Biochemist: Here are the starting design and its target, an Xcc1710-like domain-containing protein.

Starting minibinder: MKEKLKKLFEEAEDEIEKLYEYVKKTGDEELRELADEWREDLEYFMEELEEKKDNLEELENLEFAFQHYNAQMVRQLRKLMKERREKQ

Target: MKLHPSNTKQYQTVTGYDDSGVEINAVHYNKSLVVLPETAPRDWDVQTFADLTAEHFAQILADEPDVVILGTGARQRFVHPKLSAALTMRRIGVECMDNHAACRTYNILMGEGRKVTLALIIENGVAAP

In silico complex, binder last:
Amino acid sequence: MKLHPSNTKQYQTVTGYDDSGVEINAVHYNKSLVVLPETAPRDWDVQTFADLTAEHFAQILADEPDVVILGTGARQRFVHPKLSAALTMRRIGVECMDNHAACRTYNILMGEGRKVTLALIIENGVAAP
Amino acid sequence: MKEKLKKLFEEAEDEIEKLYEYVKKTGDEELRELADEWREDLEYFMEELEEKKDNLEELENLEFAFQHYNAQMVRQLRKLMKERREKQ
């Protein structure tokens, strides 16, 4: 009997953030990623903030989040609303903030039981929180 | 619904204008960048209102998207202004 998906009861918690990336449950990631509370993190094909497209946000819709926390890198940047419209026109909020704040906010909201998705843009070693 | 959105946009325009007046007095480049982005994004919402004006559900979704966006801009403005006062 094939049982017991690995995602049962394992919450994805940010356990560290530094110049080179993010640590999720003690595993280090150095590329942009999407973090979900109950599913393993996945790669997010965004290399810099300027690379964002509407399709990148549309991909997140399939996760059916209640809210998205977008880490925009070392400093807070604002996404043009036409890019995030795939989410916001479905009444899913997208909160933009620097990556350090994004990781903290994600952990808080996940700990409150919210269906939150963390989307982090990790720019290759150029800027650090 | 359309009239409610227009009032919300007018309120945002007033805030953006006040911000530009402060920027003019202070030369604050970071606040100028916020104001420029806020104004350009508001123009996007105004265009969306004209496109969606006969569809109530789309107008309700647009109101959510705008209010959510605008609340973030207002929070950022408040944060930046607080930082300026604390440095005095």

How does the binder sit?

Structural biologist: All structures and binding outcomes here come from computer models of the complex, not from measurements. The binder uses its second and third helices. On helix 2, Asp41, Tyr44 and Phe45 gather around target Pro81. On helix 3, Leu62 meets target Met89, Phe64 covers target Thr88 and Arg91 through Gly93, and His68 and Gln72 hydrogen-bond to the backbone of a target strand. Binder Glu60 and Arg75 form salt bridges with target Arg91 and Glu95, respectively.

Biochemist: Would the substitutions Tyr44Trp and Lys87Arg hurt the binder's grip?

Structural biologist: No, predicted binding holds steady. The larger tryptophan rests against target His80, Pro81 and Lys82, just as tyrosine does. Position 87, at the end of helix 3, has no lasting target contact with either side chain. We keep the starting sequence.

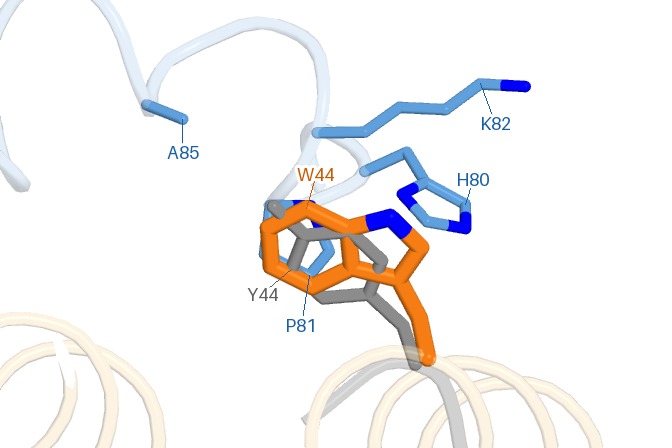
Tyr44Trp beside target His80, Pro81, Lys82 and Ala85, with the old side chain gray, the new one orange and target residues blue. Each close-up shows one of several predicted models, with close polar atoms joined by dashes; the description keeps to bonds found in a majority of the models.

Biochemist: Could Tyr44Trp with His68Asn weaken the interaction?

Structural biologist: Unlikely; the pair is predicted to strengthen it. Trp44 has the same neighbors as before. Asn68 keeps the hydrogen bond to target Val94's backbone and the contact with Gly93, but gives up histidine's packing on Val94 and Glu95. A compact amide may suit the strand better, though the contacts don't explain the gain and neither substitution appears alone. This becomes the parent sequence.

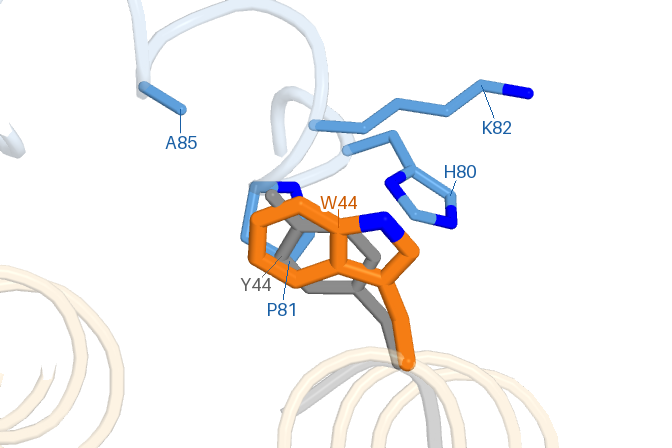
Tyr44Trp with target His80, Pro81, Lys82 and Ala85.

Biochemist: Is a design with Glu60Ala and Tyr69Lys worse at binding than the parent sequence?

Structural biologist: No, they're predicted to be comparable. Ala60 loses the salt bridge and only grazes target Arg91. Position 69 trades tyrosine's packing on target Pro81 for lysine's contact with Phe78 and a hydrogen bond to Val79's backbone. The changes may offset each other, or both may matter little. Neither is kept.

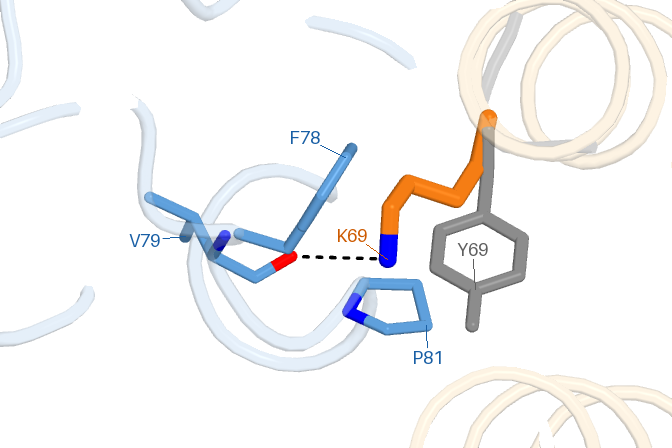
Tyr69Lys with target Phe78, Val79 and Pro81.

Biochemist: What would you anticipate from Glu57Tyr?

Structural biologist: Essentially no change in predicted binding. Both side chains only brush target Arg91, so this helix 3 position seems too peripheral for a ring to help. Glu57 stays.

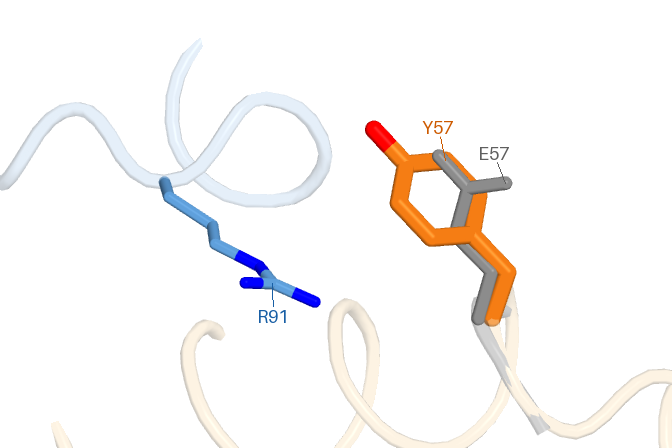
Glu57Tyr with target Arg91.

Biochemist: Does Asn68Met increase binding, decrease it or leave it unchanged?

Structural biologist: It decreases predicted binding. Methionine lies against target Gly93 and Glu95, but the hydrogen bond to Val94's backbone is gone. An exposed strand backbone offers polar groups that a greasy side chain cannot satisfy, which probably explains the decline. Asn68 stays.

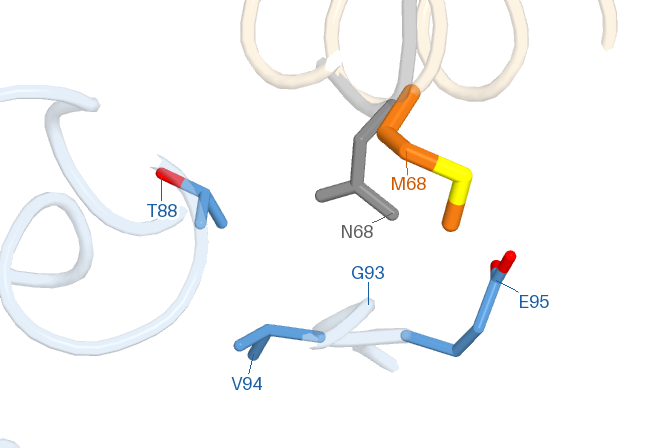
Asn68Met with target Thr88, Gly93, Val94 and Glu95.

Biochemist: Does Leu34Ile make a better or a worse binder?

Structural biologist: Neither, in the prediction. Leu34, on helix 2, touches target Phe78, whereas isoleucine finds no stable contact. Binder Asn68 also loses touch with target Gly93. Both contacts appear dispensable, and the parent sequence stands.

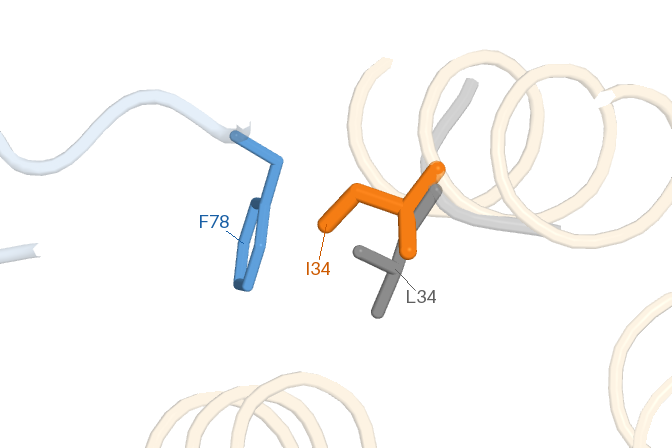
Leu34Ile with target Phe78.

Biochemist: Would Leu62Met with Phe64Gln loosen the binder's hold?

Structural biologist: Yes, predicted binding is much weaker. Met62 still meets target Met89, but Gln64 reaches only Arg91, whereas phenylalanine also covers Thr88, Ile92 and Gly93. Binder Trp44 and Ala65 pick up target Met89, while Lys52 loses it and Asn68 loses target Gly93. I suspect the missing ring, though the two substitutions can't be separated. Both are dropped.

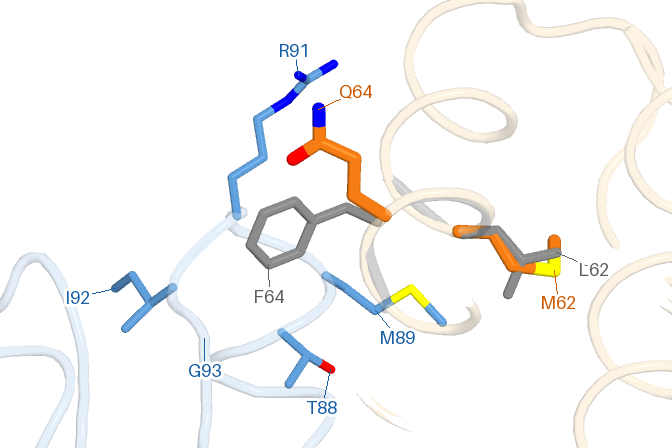
Phe64Gln and Leu62Met with target Thr88, Met89, Arg91, Ile92 and Gly93.

Biochemist: Could Leu62Gln and Arg75Ala weaken the interaction?

Structural biologist: Yes, they likely weaken it greatly, according to the model. Gln62 still touches target Met89, but places a polar amide against a hydrophobic side chain. Ala75 loses the salt bridge to target Glu95. Binder Trp44 also slips off target His80, and Asn68 off Gly93. Either substitution could be responsible, and neither goes forward.

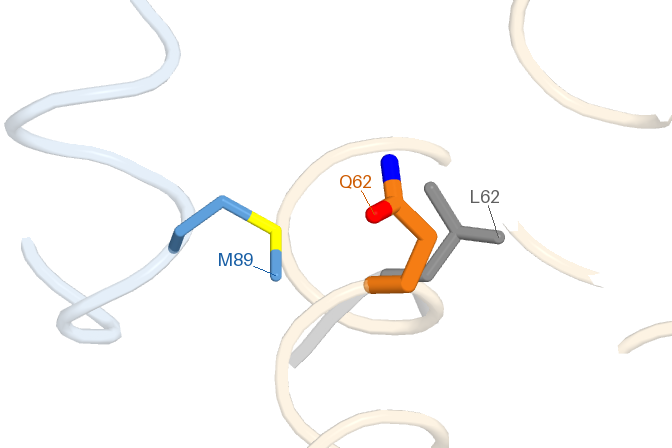
Leu62Gln with target Met89.

Biochemist: Is the design with Leu62Glu and Gln72Trp worse than the parent sequence?

Structural biologist: Yes, it's predicted to be far worse. The model can't place it reliably, so there are no new contacts to read. In the parent sequence, Leu62 meets target Met89, while Gln72 touches Glu95 and hydrogen-bonds to the backbone of Val94 and Cys96. A charge at the first position and a bulky ring at the second could each disrupt that. Both are discarded.

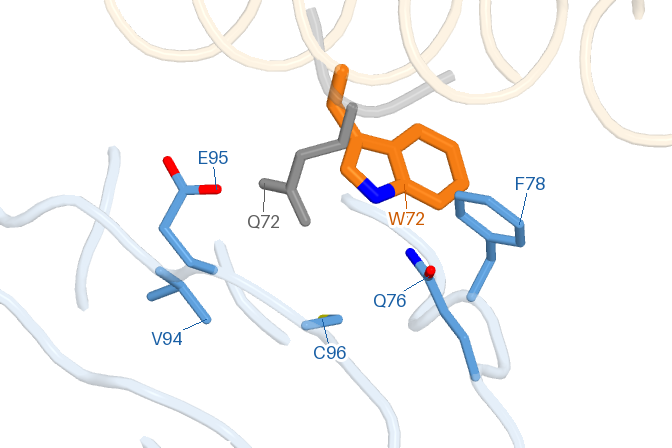
Gln72Trp, laid onto the earlier design's pose, with target Gln76, Phe78, Val94, Glu95 and Cys96.

Biochemist: What would you expect from Asn61Ala?

Structural biologist: About the same predicted binding. Alanine still touches target Met89 but loses the hydrogen bonds to its backbone and to Arg91, while binder Gln72 gains contact with target Phe78. Those bonds may be worth little more than bonds to water. Asn61 stays.

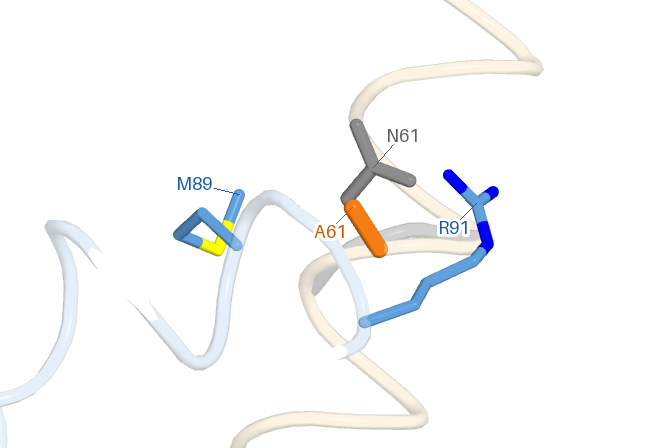
Asn61Ala with target Met89 and Arg91.

Biochemist: How would you classify the effect of Phe45Trp on binding?

Structural biologist: Unchanged in the prediction. Either ring rests on target Pro81, and binder Ala65 gains contact with target Met89. Aromatic faces suit proline, but the extra size seems to add little. We keep Phe45.

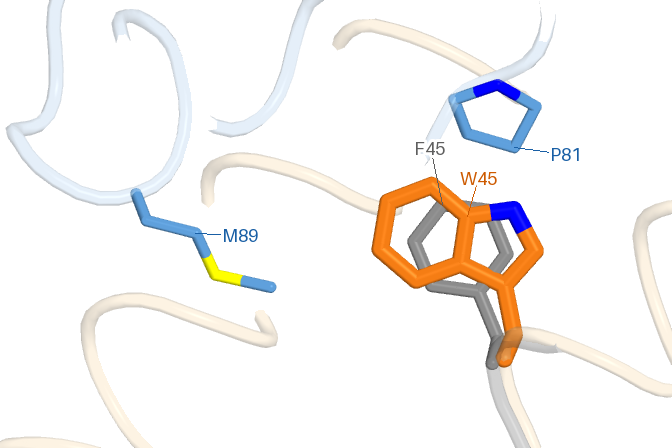
Phe45Trp with target Pro81 and Met89.

Biochemist: Do Asn68Ser and Gln72Ala give a better or a worse binder?

Structural biologist: A much worse one, the model predicts. Ser68 has no stable target contact, and Ala72 touches only target Phe78. All the hydrogen bonds from these positions to the backbone of target Val94 and Cys96 disappear. Serine is polar but probably too short, so reach appears to matter too. The parent sequence stands.

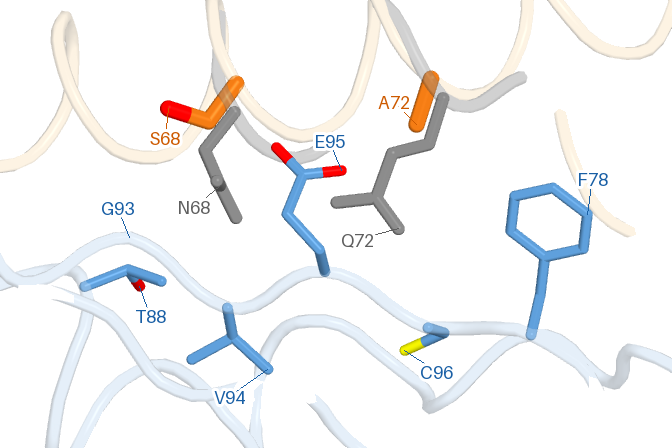
Gln72Ala and Asn68Ser with target Phe78, Thr88, Gly93, Val94, Glu95 and Cys96.

Biochemist: Would Trp44Tyr with Glu60Asp hurt the grip?

Structural biologist: No, binding is expected to hold steady. Tyrosine covers target His80, Pro81 and Lys82 as tryptophan does. The shorter Asp60 exchanges the salt bridge with target Arg91 for a backbone hydrogen bond. The rings again look interchangeable, which points toward Asn68 as the source of the earlier gain. Neither substitution is kept.

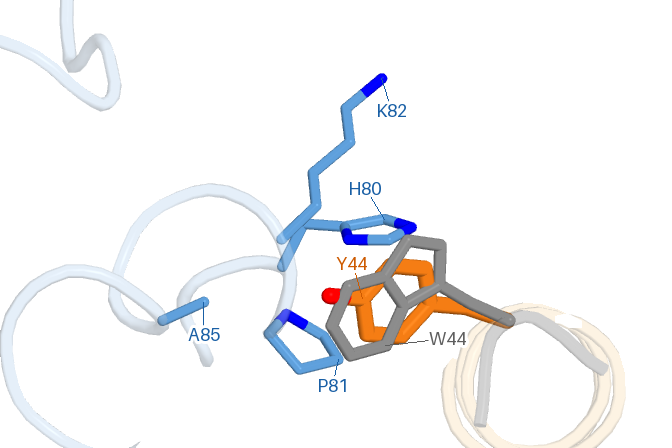
Trp44Tyr with target His80, Pro81, Lys82 and Ala85.

Biochemist: Could Asp41Ser and Phe64Asp weaken the interaction?

Structural biologist: Yes, they are predicted to weaken it. Ser41 still touches target Pro81 but loses aspartate's hydrogen bond to His80. Asp64 gains a salt bridge with target Arg91 but leaves Thr88, Ile92 and Gly93, and binder Asn68 loses its bond to target Val94. The new charge pair apparently can't make up for these combined losses. Both substitutions are dropped.

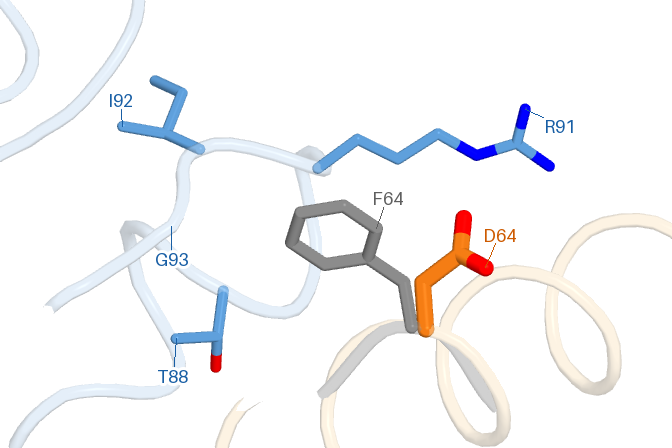
Phe64Asp with target Thr88, Arg91, Ile92 and Gly93.

Biochemist: Is the Gln76Lys design worse at binding than the parent sequence?

Structural biologist: No, it's predicted to be better. Binder Lys76 keeps the packing on target Phe78 and adds a hydrogen bond to the target's own Gln76. Binder Gln72 also comes into contact with Phe78. Lysine's long chain can plausibly lie along the ring while its amino group reaches the loop. This is the new parent sequence.

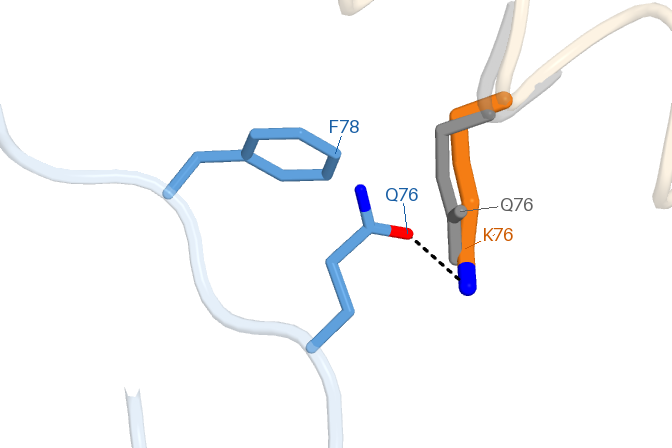
Binder Gln76Lys with target Gln76 and Phe78.

Biochemist: What would you anticipate from Lys24Glu with Asn61Asp?

Structural biologist: Essentially no predicted change. Position 24, on helix 1, makes no lasting target contact either way. Asp61 still touches target Met89, but swaps the hydrogen bonds to its backbone and to Arg91 for a salt bridge with Arg91. Position 61 again looks tolerant, and neither substitution is kept.

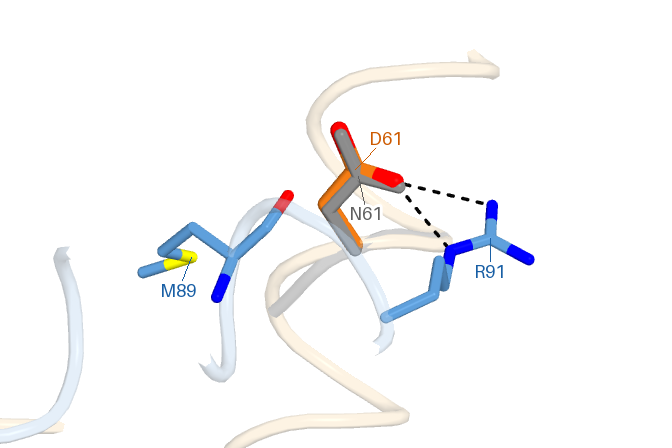
Asn61Asp with target Met89 and Arg91.

Biochemist: Do Trp44Gly and Phe64Leu raise binding, lower it or leave it unchanged?

Structural biologist: They lower predicted binding sharply, and no dependable bound arrangement emerges. Glycine removes the ring that covers target His80, Pro81 and Lys82, and may destabilize helix 2. Leucine is hydrophobic but lacks the flat face that phenylalanine lays across target Thr88 and Arg91 through Gly93. Either change could be responsible, and both are discarded.

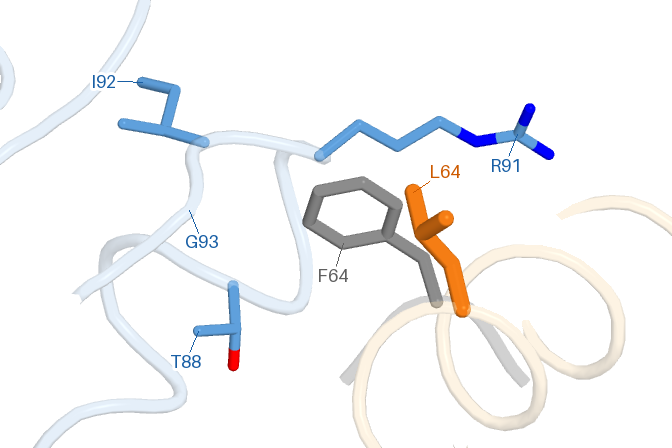
Phe64Leu, laid onto the earlier design's pose, with target Thr88, Arg91, Ile92 and Gly93.

Biochemist: Which design is best overall?

Structural biologist: The one carrying Tyr44Trp, His68Asn and Gln76Lys. It is predicted to bind far better than the starting design, with a confidently modeled interface.

Final sequence: MKEKLKKLFEEAEDEIEKLYEYVKKTGDEELRELADEWREDLEWFMEELEEKKDNLEELENLEFAFQNYNAQMVRKLRKLMKERREKQ

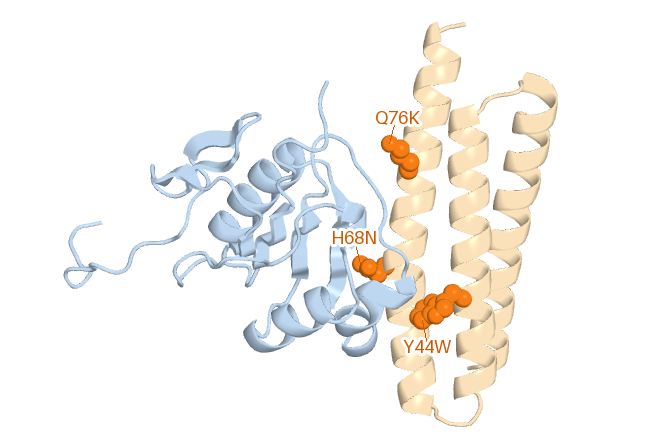
The final complex, with the target pale blue, the binder pale orange and the side chains that differ from the start as orange spheres.

Biochemist: So what does this target want from a binder?

Structural biologist: The predictions favor polar side chains that reach the target strand's backbone: Asn68 for Val94, and Gln72 for Val94 and Cys96. They also favor Lys76, spanning target Phe78 and Gln76. Single substitutions support the choices at binder positions 68 and 76 directly.

Around these, they favor an aromatic ring at binder position 44, either tyrosine or tryptophan, and another at 45, both against target Pro81. Phe64 over target Gly93 and its neighbors, Leu62 against Met89 and Arg75 paired with Glu95 also look worth keeping, though that evidence comes from paired substitutions.

Binder positions 57, 60 and 61 appear tolerant, and adding a salt bridge to target Arg91 brings no predicted gain in these designs. The models argue for avoiding a greasy side chain at 68, shortening 68 and 72 together, putting polar groups at 62, or stripping the rings from 44 and 64.